Q: The target is a DUF448 domain-containing protein from Actinomycetota: MTTSDTRTAVPERTCIGCRRHRPQSEMIRCALSAHVATVSRTAAGRGAWLCSYECFRTAERKKAFERAWKASISAAIVRDLDEKVRFAFEGVIINMEQFSSTKG

The starting binder is a nanobody: QVQLQESGGGLVQAGGSLRLSCAASGNTFSINAMGWYRQAPGKEREFVAAINRIGRTLYADSVKGRFTISRDNAKNTVYLQMNSLKPEDTAVYYCASFIQDYWGQGTQVTVSS

The predicted pose of the binder on its target:
């Protein structure tokens, strides 16, 4: 299959925080396996996709992770994931303009 | 396209030190966070340490205080300084990026007792 073209088709995913559809290249994937939550495209388990740290906070507040993973999520797991998600979005240059369009 | 190449693995006695390097090449401008995972025989790959574009670091609890991750942006290279090594640290160590999910080939670290 192609391509020398940098415009490779990328699957879209729904952000569990804001519910918008984005190319997965603009998002992180969080997964829960064996009671360990991680940021990984390849880790086993159900994936939950996020487009920003703000969306992580929204997803936590709405219990969207528990719905997506069909599992209770301990406070310790949430705190560990919070640190990893914040880390993943700090200083990253991705297509973030759509997340900043509402600033005053 | 990004390629990641690990180096610096080897055999070391317990209590010793090794320094792993991960050189990134290709379109490295898009890489935001890089880190190290390790996989021991018969085990799942586990997170070790990571450093993001602004220099903030994360460590697995099992390596805190013994391992130090650092980054040389001019060389597009990430380093893992491993001190006070234990036999439990024996694994293949993989360099990886967080969001783009690029992976190196792995480098073997063996810690003898």
């Amino acid at each position: 299959m192609t391509t020398s073209d940098t415009r490779t088709a990328v699957p879209e995913r729904t952000c569990i925080g804001c519910r918008r559809h984005r190319p997965q290249s603009e998002m992180i994937r969080c997964a829960l396996s064996a009671h360990v939550a991680t940021v990984s495209r390849t880790a086993a388990g159900r994936g939950a996709w996020l487009c920003s740290y703000e969306c992580f906070r929204t997803a936590e507040r709405k219990k969207a992770f528990e719905r997506a993973w069909k599992a209770s999520i301990s406070a310790a797991i949430v705190r560990d994931l919070d640190e990893k998600v914040r880390f993943a979005f700090e200083g990253v240059i991705i297509n973030m303009e759509q997340f900043s369009s509402t600033k005053g | 396209q990004v390629q990641l190449q690990e180096s610096g693995g080897g055999l070391v006695q317990a209590g010793g030190s090794l320094r792993l390097s991960c050189a990134a090449s290709g379109n490295t401008f898009s890489i935001n966070a890089m880190g190290w995972y390790r996989q021991a025989p018969g085990k799942e790959r586990e997170f070790v340490a990571a450093i993001n574009r602004i220099g903030r670091t994360l460590y697995a609890d099992s390596v805190k205080g013994r391992f130090t991750i650092s980054r040389d942006n001019a060389k597009n290279t990430v380093y893992l300084q491993m001190n006070s090594l234990k036999p439990e640290d024996t694994a293949v160590y993989y360099c990886a990026s967080f969001i783009q999910d690029y992976w190196g080939q792995g480098t073997q670290v063996t810690v003898s007792s």

Which site is in question?

A: The site combines target helix residues K84 and F87 to F89, strand residues I28, V39 and S40, and loop residues S25 to M27, R41, T42 and E90 to V92. Numbering runs sequentially along each chain, without an antibody scheme. All structures and binding effects here are computed, and only experiments could confirm them.

Q: Mutations are always in the binder, and the best design so far is the template. What does F29W+L58E do to the starting sequence?

A: Neither old residue has definable contacts, because the start has no reliable pose. The variant is a predicted loss. Its placement is also uncertain, so contacts offer no explanation.

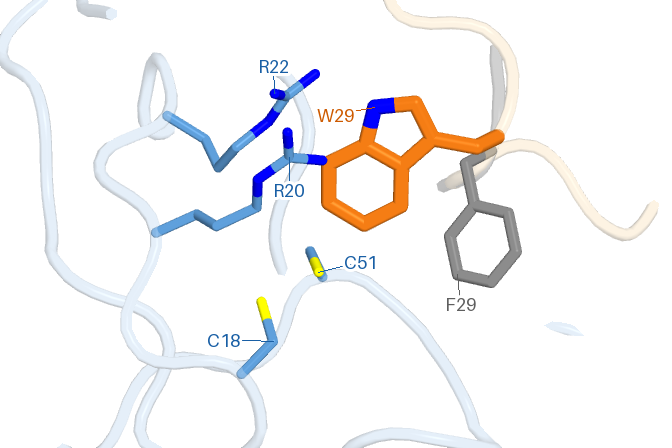
F29W near target C18, R20, R22 and C51, with the old side chain gray, the new one orange and target residues blue. Dashes in these pictures mark polar contacts in a single prediction; the text follows the consensus of the predictions, so the two can differ.

Q: What about L58I+F98Y, in CDR2 and CDR3?

A: From the same unplaced start, this brings a large predicted gain and becomes the template. A pose emerges, with binder I58 and Y98 both against target F87, and Y98 also reaching target A88. They probably help bury the F87 ring, though their shares cannot be separated here.

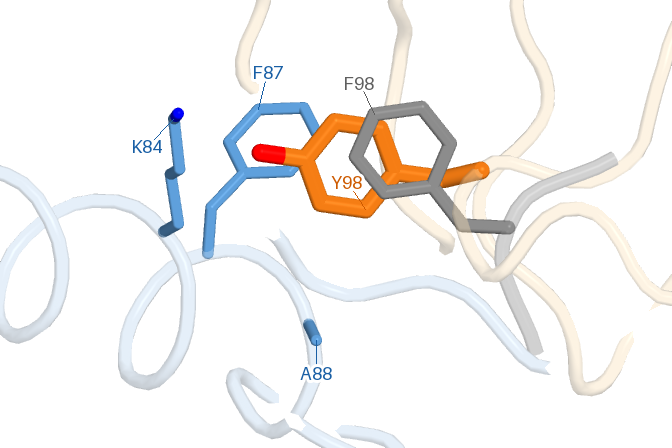
F98Y with target K84, F87 and A88.

Q: How does A33V+R56H fare?

A: Binder A33, in CDR1, rests against target F87, while binder R56 forms a salt bridge with target E90. A large loss is predicted, with no dependable pose. Valine may crowd the ring, and the shorter, mostly neutral histidine is a poor substitute for arginine's charge.

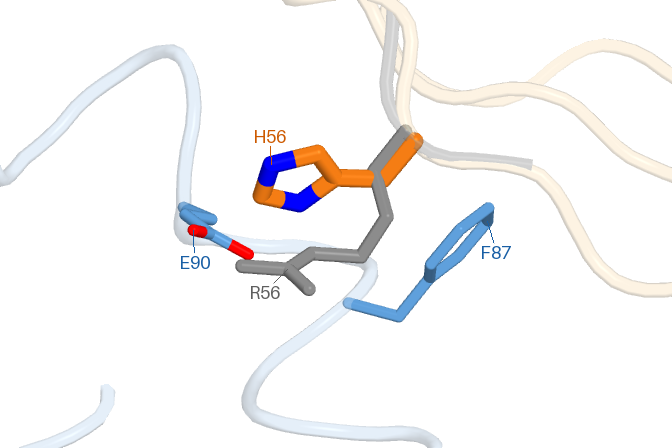
R56H with target F87 and E90.

Q: And I51P+Y98V?

A: Binder I51 only grazes target F87, whereas Y98 lies against F87 and A88. The result is a large predicted loss. The binder has no clear placement, perhaps because proline disturbs the CDR2 backbone or valine covers too little surface.

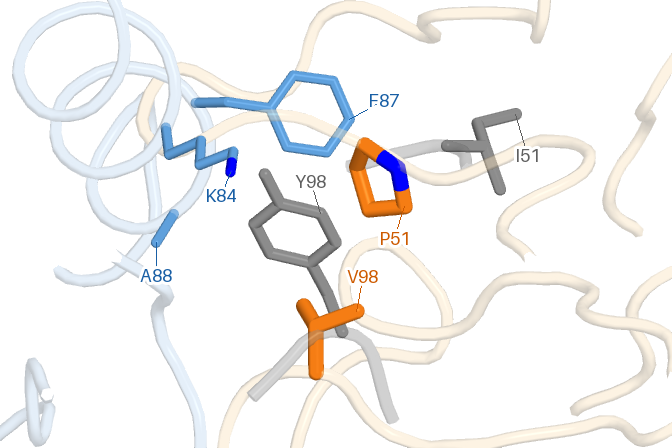
Y98V and I51P overlaid on the template's pose, with target K84, F87 and A88.

Q: What happens with A50T+I51Y?

A: Binder A50 sits against target F87, which I51 just brushes. This pair also gives a large predicted loss, leaving the pose unresolved. Both side chains grow, so crowding is plausible, at the interface or within the nanobody.

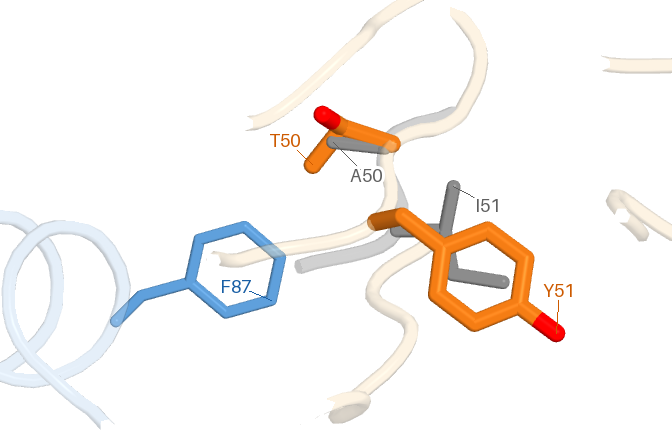
A50T and I51Y overlaid on the template's pose, with target F87.

Q: What does I31V+Y98Q do?

A: Binder I31 lightly touches target V92, and Y98 covers target F87 and A88. It is a predicted loss. The pose shifts: V31 has no lasting contact, and Q98 merely skims target V39. Binder F29 and N32 add contacts, but R56 stops packing against target E90, and binder I99 leaves target V39 and R41. Glutamine probably cannot replace the ring's broad surface.

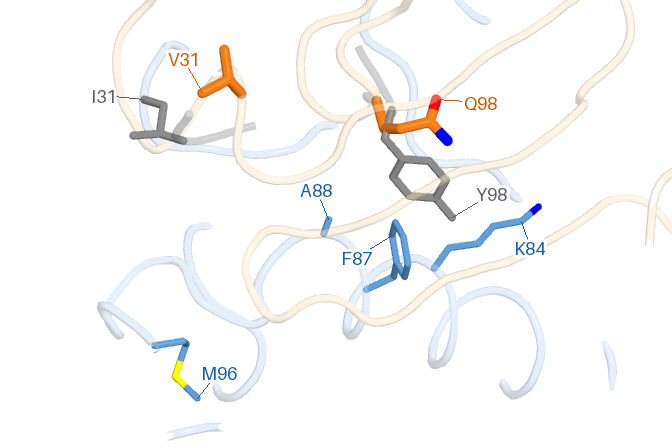
Y98Q and I31V with target K84, F87, A88 and M96.

Q: How about A33I+I58W?

A: Both old residues press against target F87. The prediction is a large loss, and no trustworthy pose remains. Two bulkier side chains may overfill the space that receives the ring.

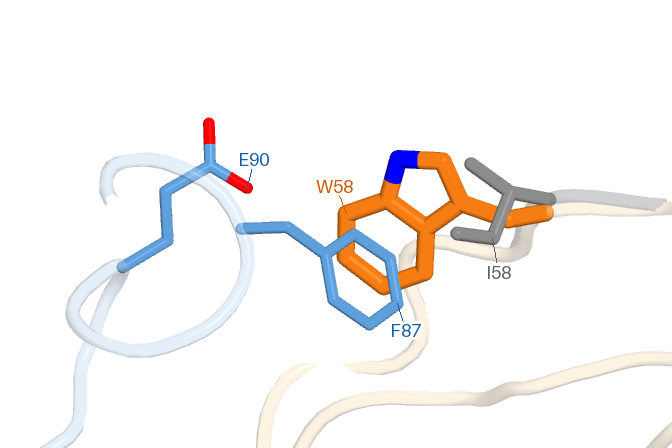
I58W overlaid on the template's pose, with target F87 and E90.

Q: What comes of Q100Y+D101Y in CDR3?

A: Binder Q100 hydrogen-bonds to target S40, and D101 lies against target R41. The pair yields a predicted loss. Y100 moves onto R41 without the S40 bond, and Y101 makes no steady contact. Binder Y98 also loses target A88, while R56 nears the like-charged target R86. This polar edge seems to suit the original polar residues better.

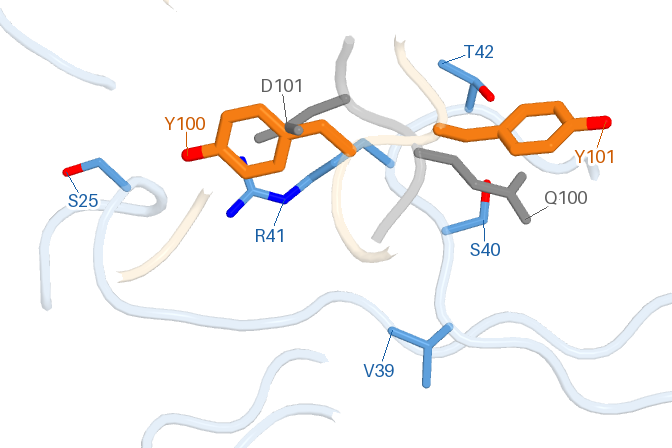
Q100Y and D101Y with target S25 and V39 to T42.

Q: And I54V+G55L in CDR2?

A: Binder I54 leans on target E90, while G55 has no consistent contact. A predicted gain makes this the new template. V54 keeps the E90 contact, and L55 stays off the target. Elsewhere, binder F29 gains target F89 and V92, N32 bonds to the target A88 backbone, and binder R53 leaves target G91. The benefit may be indirect, through loop shape.

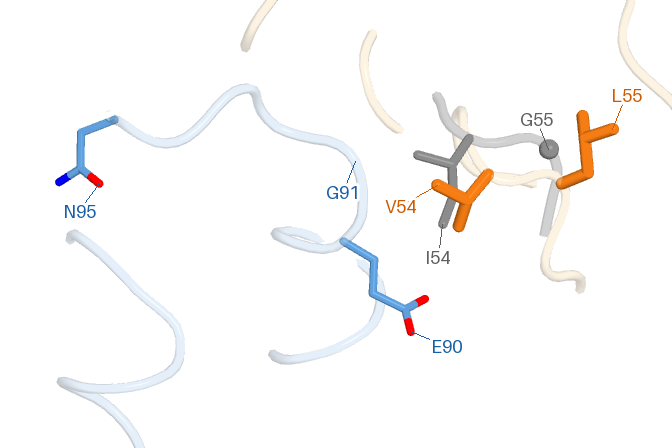
I54V and G55L with target E90, G91 and N95.

Q: What does N52I+I99F do?

A: Binder N52 hydrogen-bonds to target E90 and the F87 backbone. Binder I99 nestles against target I28 and V39, with a backbone bond to R41. The variant suffers a large predicted loss and cannot be placed reliably. Isoleucine cannot make asparagine's side-chain bonds, and phenylalanine may be too bulky; either could be responsible.

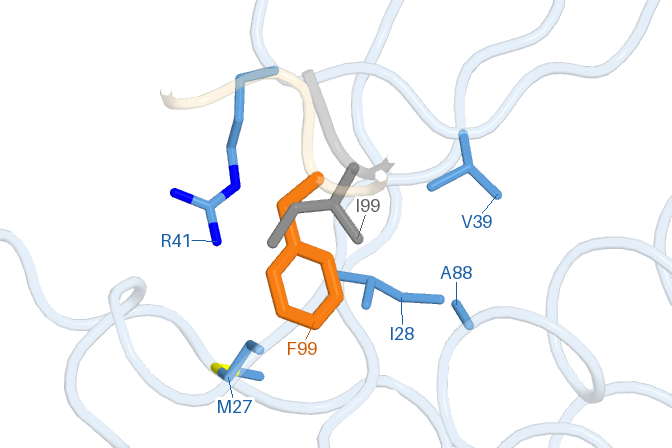
I99F overlaid on the template's pose, with target M27, I28, V39, R41 and A88.

Q: What about F29Y alone?

A: Binder F29 lies among target E26, M27, I28, F89 and V92. The added hydroxyl causes a large predicted loss. Y29 holds no steady contact, and binder Q100 no longer packs against target S40. This mostly nonpolar patch probably lacks room or a partner for the hydroxyl.

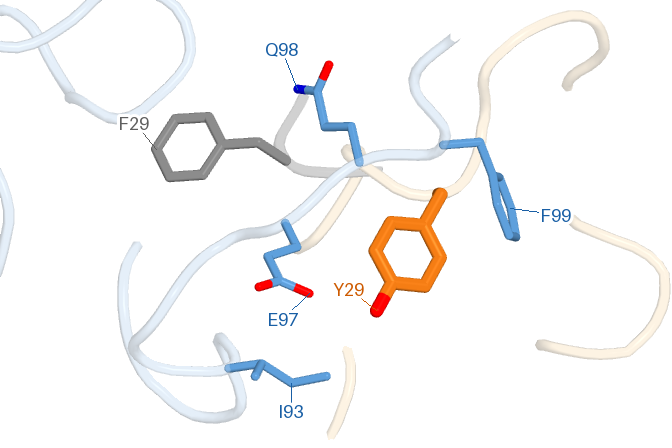
F29Y with target I93, E97, Q98 and F99.

Q: And I58L, restoring the starting residue?

A: Binder I58 sits against target F87. The reversal is a large predicted loss. Leucine still touches F87, and binder I99 gains a backbone bond to target R41, but binder F29 loses target E26, M27 and F89. Isoleucine's branching may seat the whole binder better, which suggests it contributes to the earlier L58I+F98Y gain.

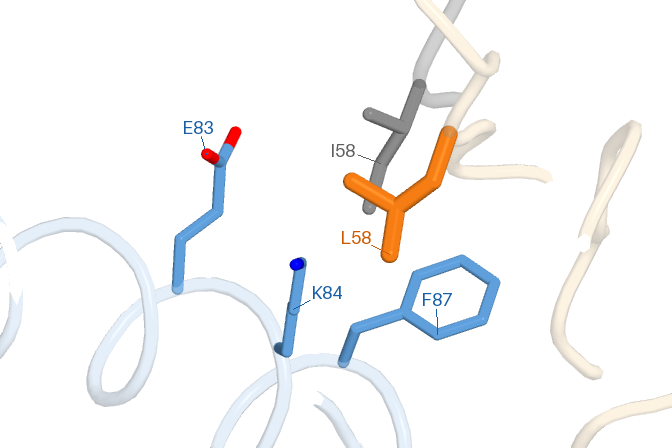
I58L with target E83, K84 and F87.

Q: How does A50G+Y98T fare?

A: Both old residues contact target F87, and Y98 also meets A88. A large predicted loss follows, with no convincing pose. Shrinking both probably leaves F87 poorly covered.

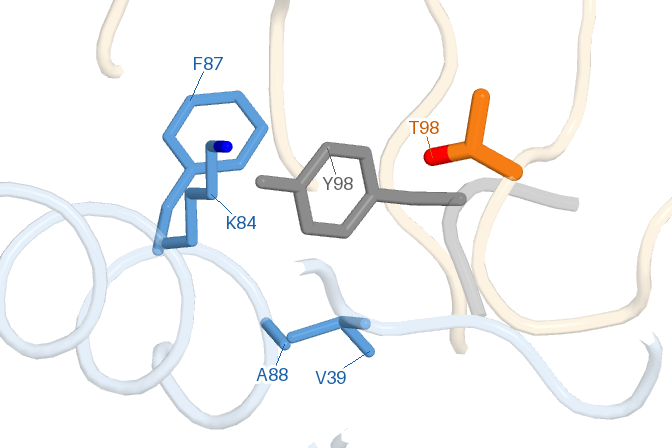
Y98T with target V39, K84, F87 and A88.

Q: What happens with F29I+T57I?

A: Binder F29 fills the patch around target M27, F89 and V92, while T57 grazes target F87. Predicted binding is essentially unchanged, so the template stays. I29 touches only target E26 and V92, and I57 still grazes F87. A smaller nonpolar residue seems acceptable at 29, unless I57 offsets a cost.

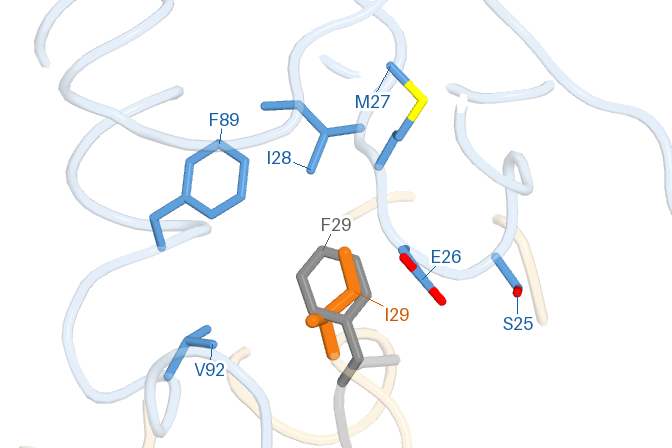
F29I with target S25 to I28, F89 and V92.

Q: And I51E+Q100R?

A: Binder I51 hardly touches target F87, and Q100 hydrogen-bonds to target S40. Together the mutations bring a large predicted loss and an indeterminate pose. Arginine may be repelled by target R41, or glutamate may put a charge somewhere poorly solvated.

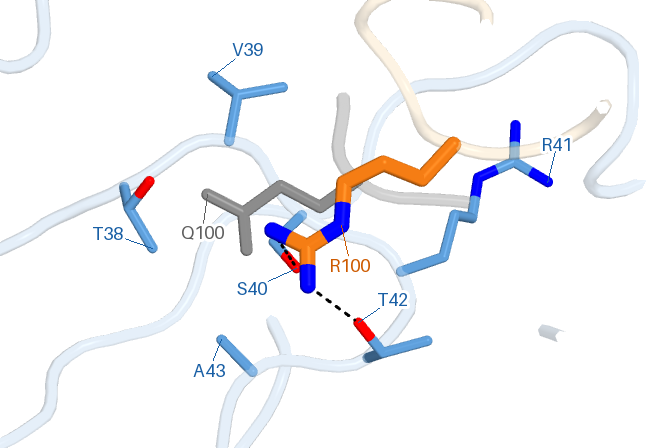
Q100R with target T38 to A43.

Q: What does I51S do?

A: Binder I51 has only that faint contact with target F87. Serine delivers a predicted gain and joins the template. It touches F87 just as faintly, so contacts do not explain the result. Earlier losses involving position 51 all include a second mutation, and do not show that isoleucine is needed.

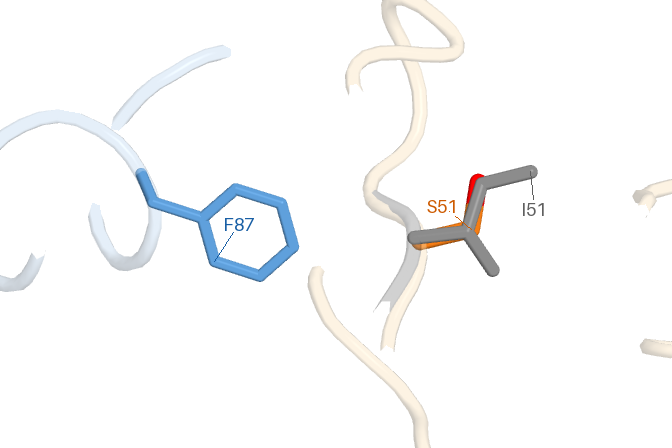
I51S with target F87.

Q: What about N32V in CDR1?

A: Binder N32 hydrogen-bonds to the backbone of target A88 and E90, and rests against G91 and V92. Replacing it is a large predicted loss. V32 has no stable contact, and binder Y98 loses target V39, although I99 picks up a backbone bond to target R41. The likely cause is that valine lacks the amide that holds this turn of the target.

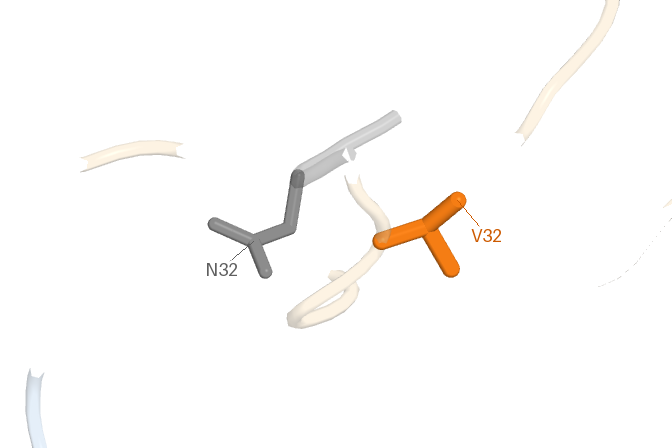
Close-up of the binder's N32V mutation.

Q: Which design comes out best overall?

A: The one carrying I51S+I54V+G55L+L58I+F98Y, with a confidently modelled interface and a large predicted gain over the start.

Its sequence is: QVQLQESGGGLVQAGGSLRLSCAASGNTFSINAMGWYRQAPGKEREFVAASNRVLRTIYADSVKGRFTISRDNAKNTVYLQMNSLKPEDTAVYYCASYIQDYWGQGTQVTVSS

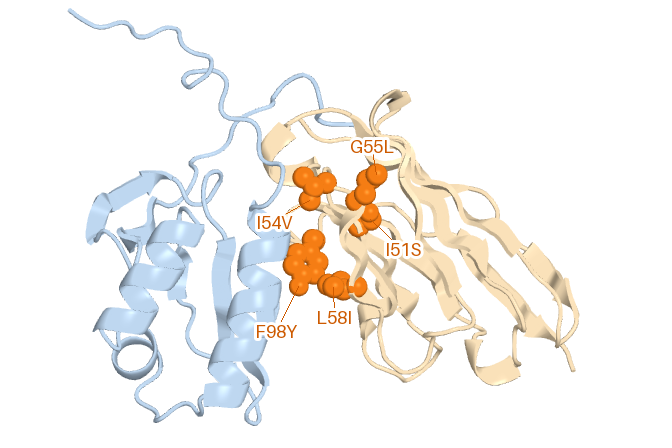
The final complex, with the target pale blue, the binder pale orange and side chains that differ from the start as orange spheres.

Q: What does this target want from a binder?

A: The predictions favor a close fit around target F87, built from small binder residues at 33 and 50, isoleucine rather than leucine at 58, and tyrosine at 98. They favor binder N32 and N52 bonding to the backbone of the target's F87 to E90 stretch, with binder R56 pairing with E90. Binder position 29 suits a nonpolar side chain, phenylalanine or perhaps isoleucine, near target V92. In CDR3, I99 covers target I28 and V39, polar Q100 bonds to target V39, S40 and T42, and D101 meets target R41. Binder S51 and the V54 and L55 pair also help, apparently indirectly.

The clearest things to avoid in the binder are tyrosine at 29, valine at 32 and leucine at 58. Paired mutations also argue, less directly, against extra bulk around target F87, giving up the ring at binder 98, and aromatic or positive residues beside target R41.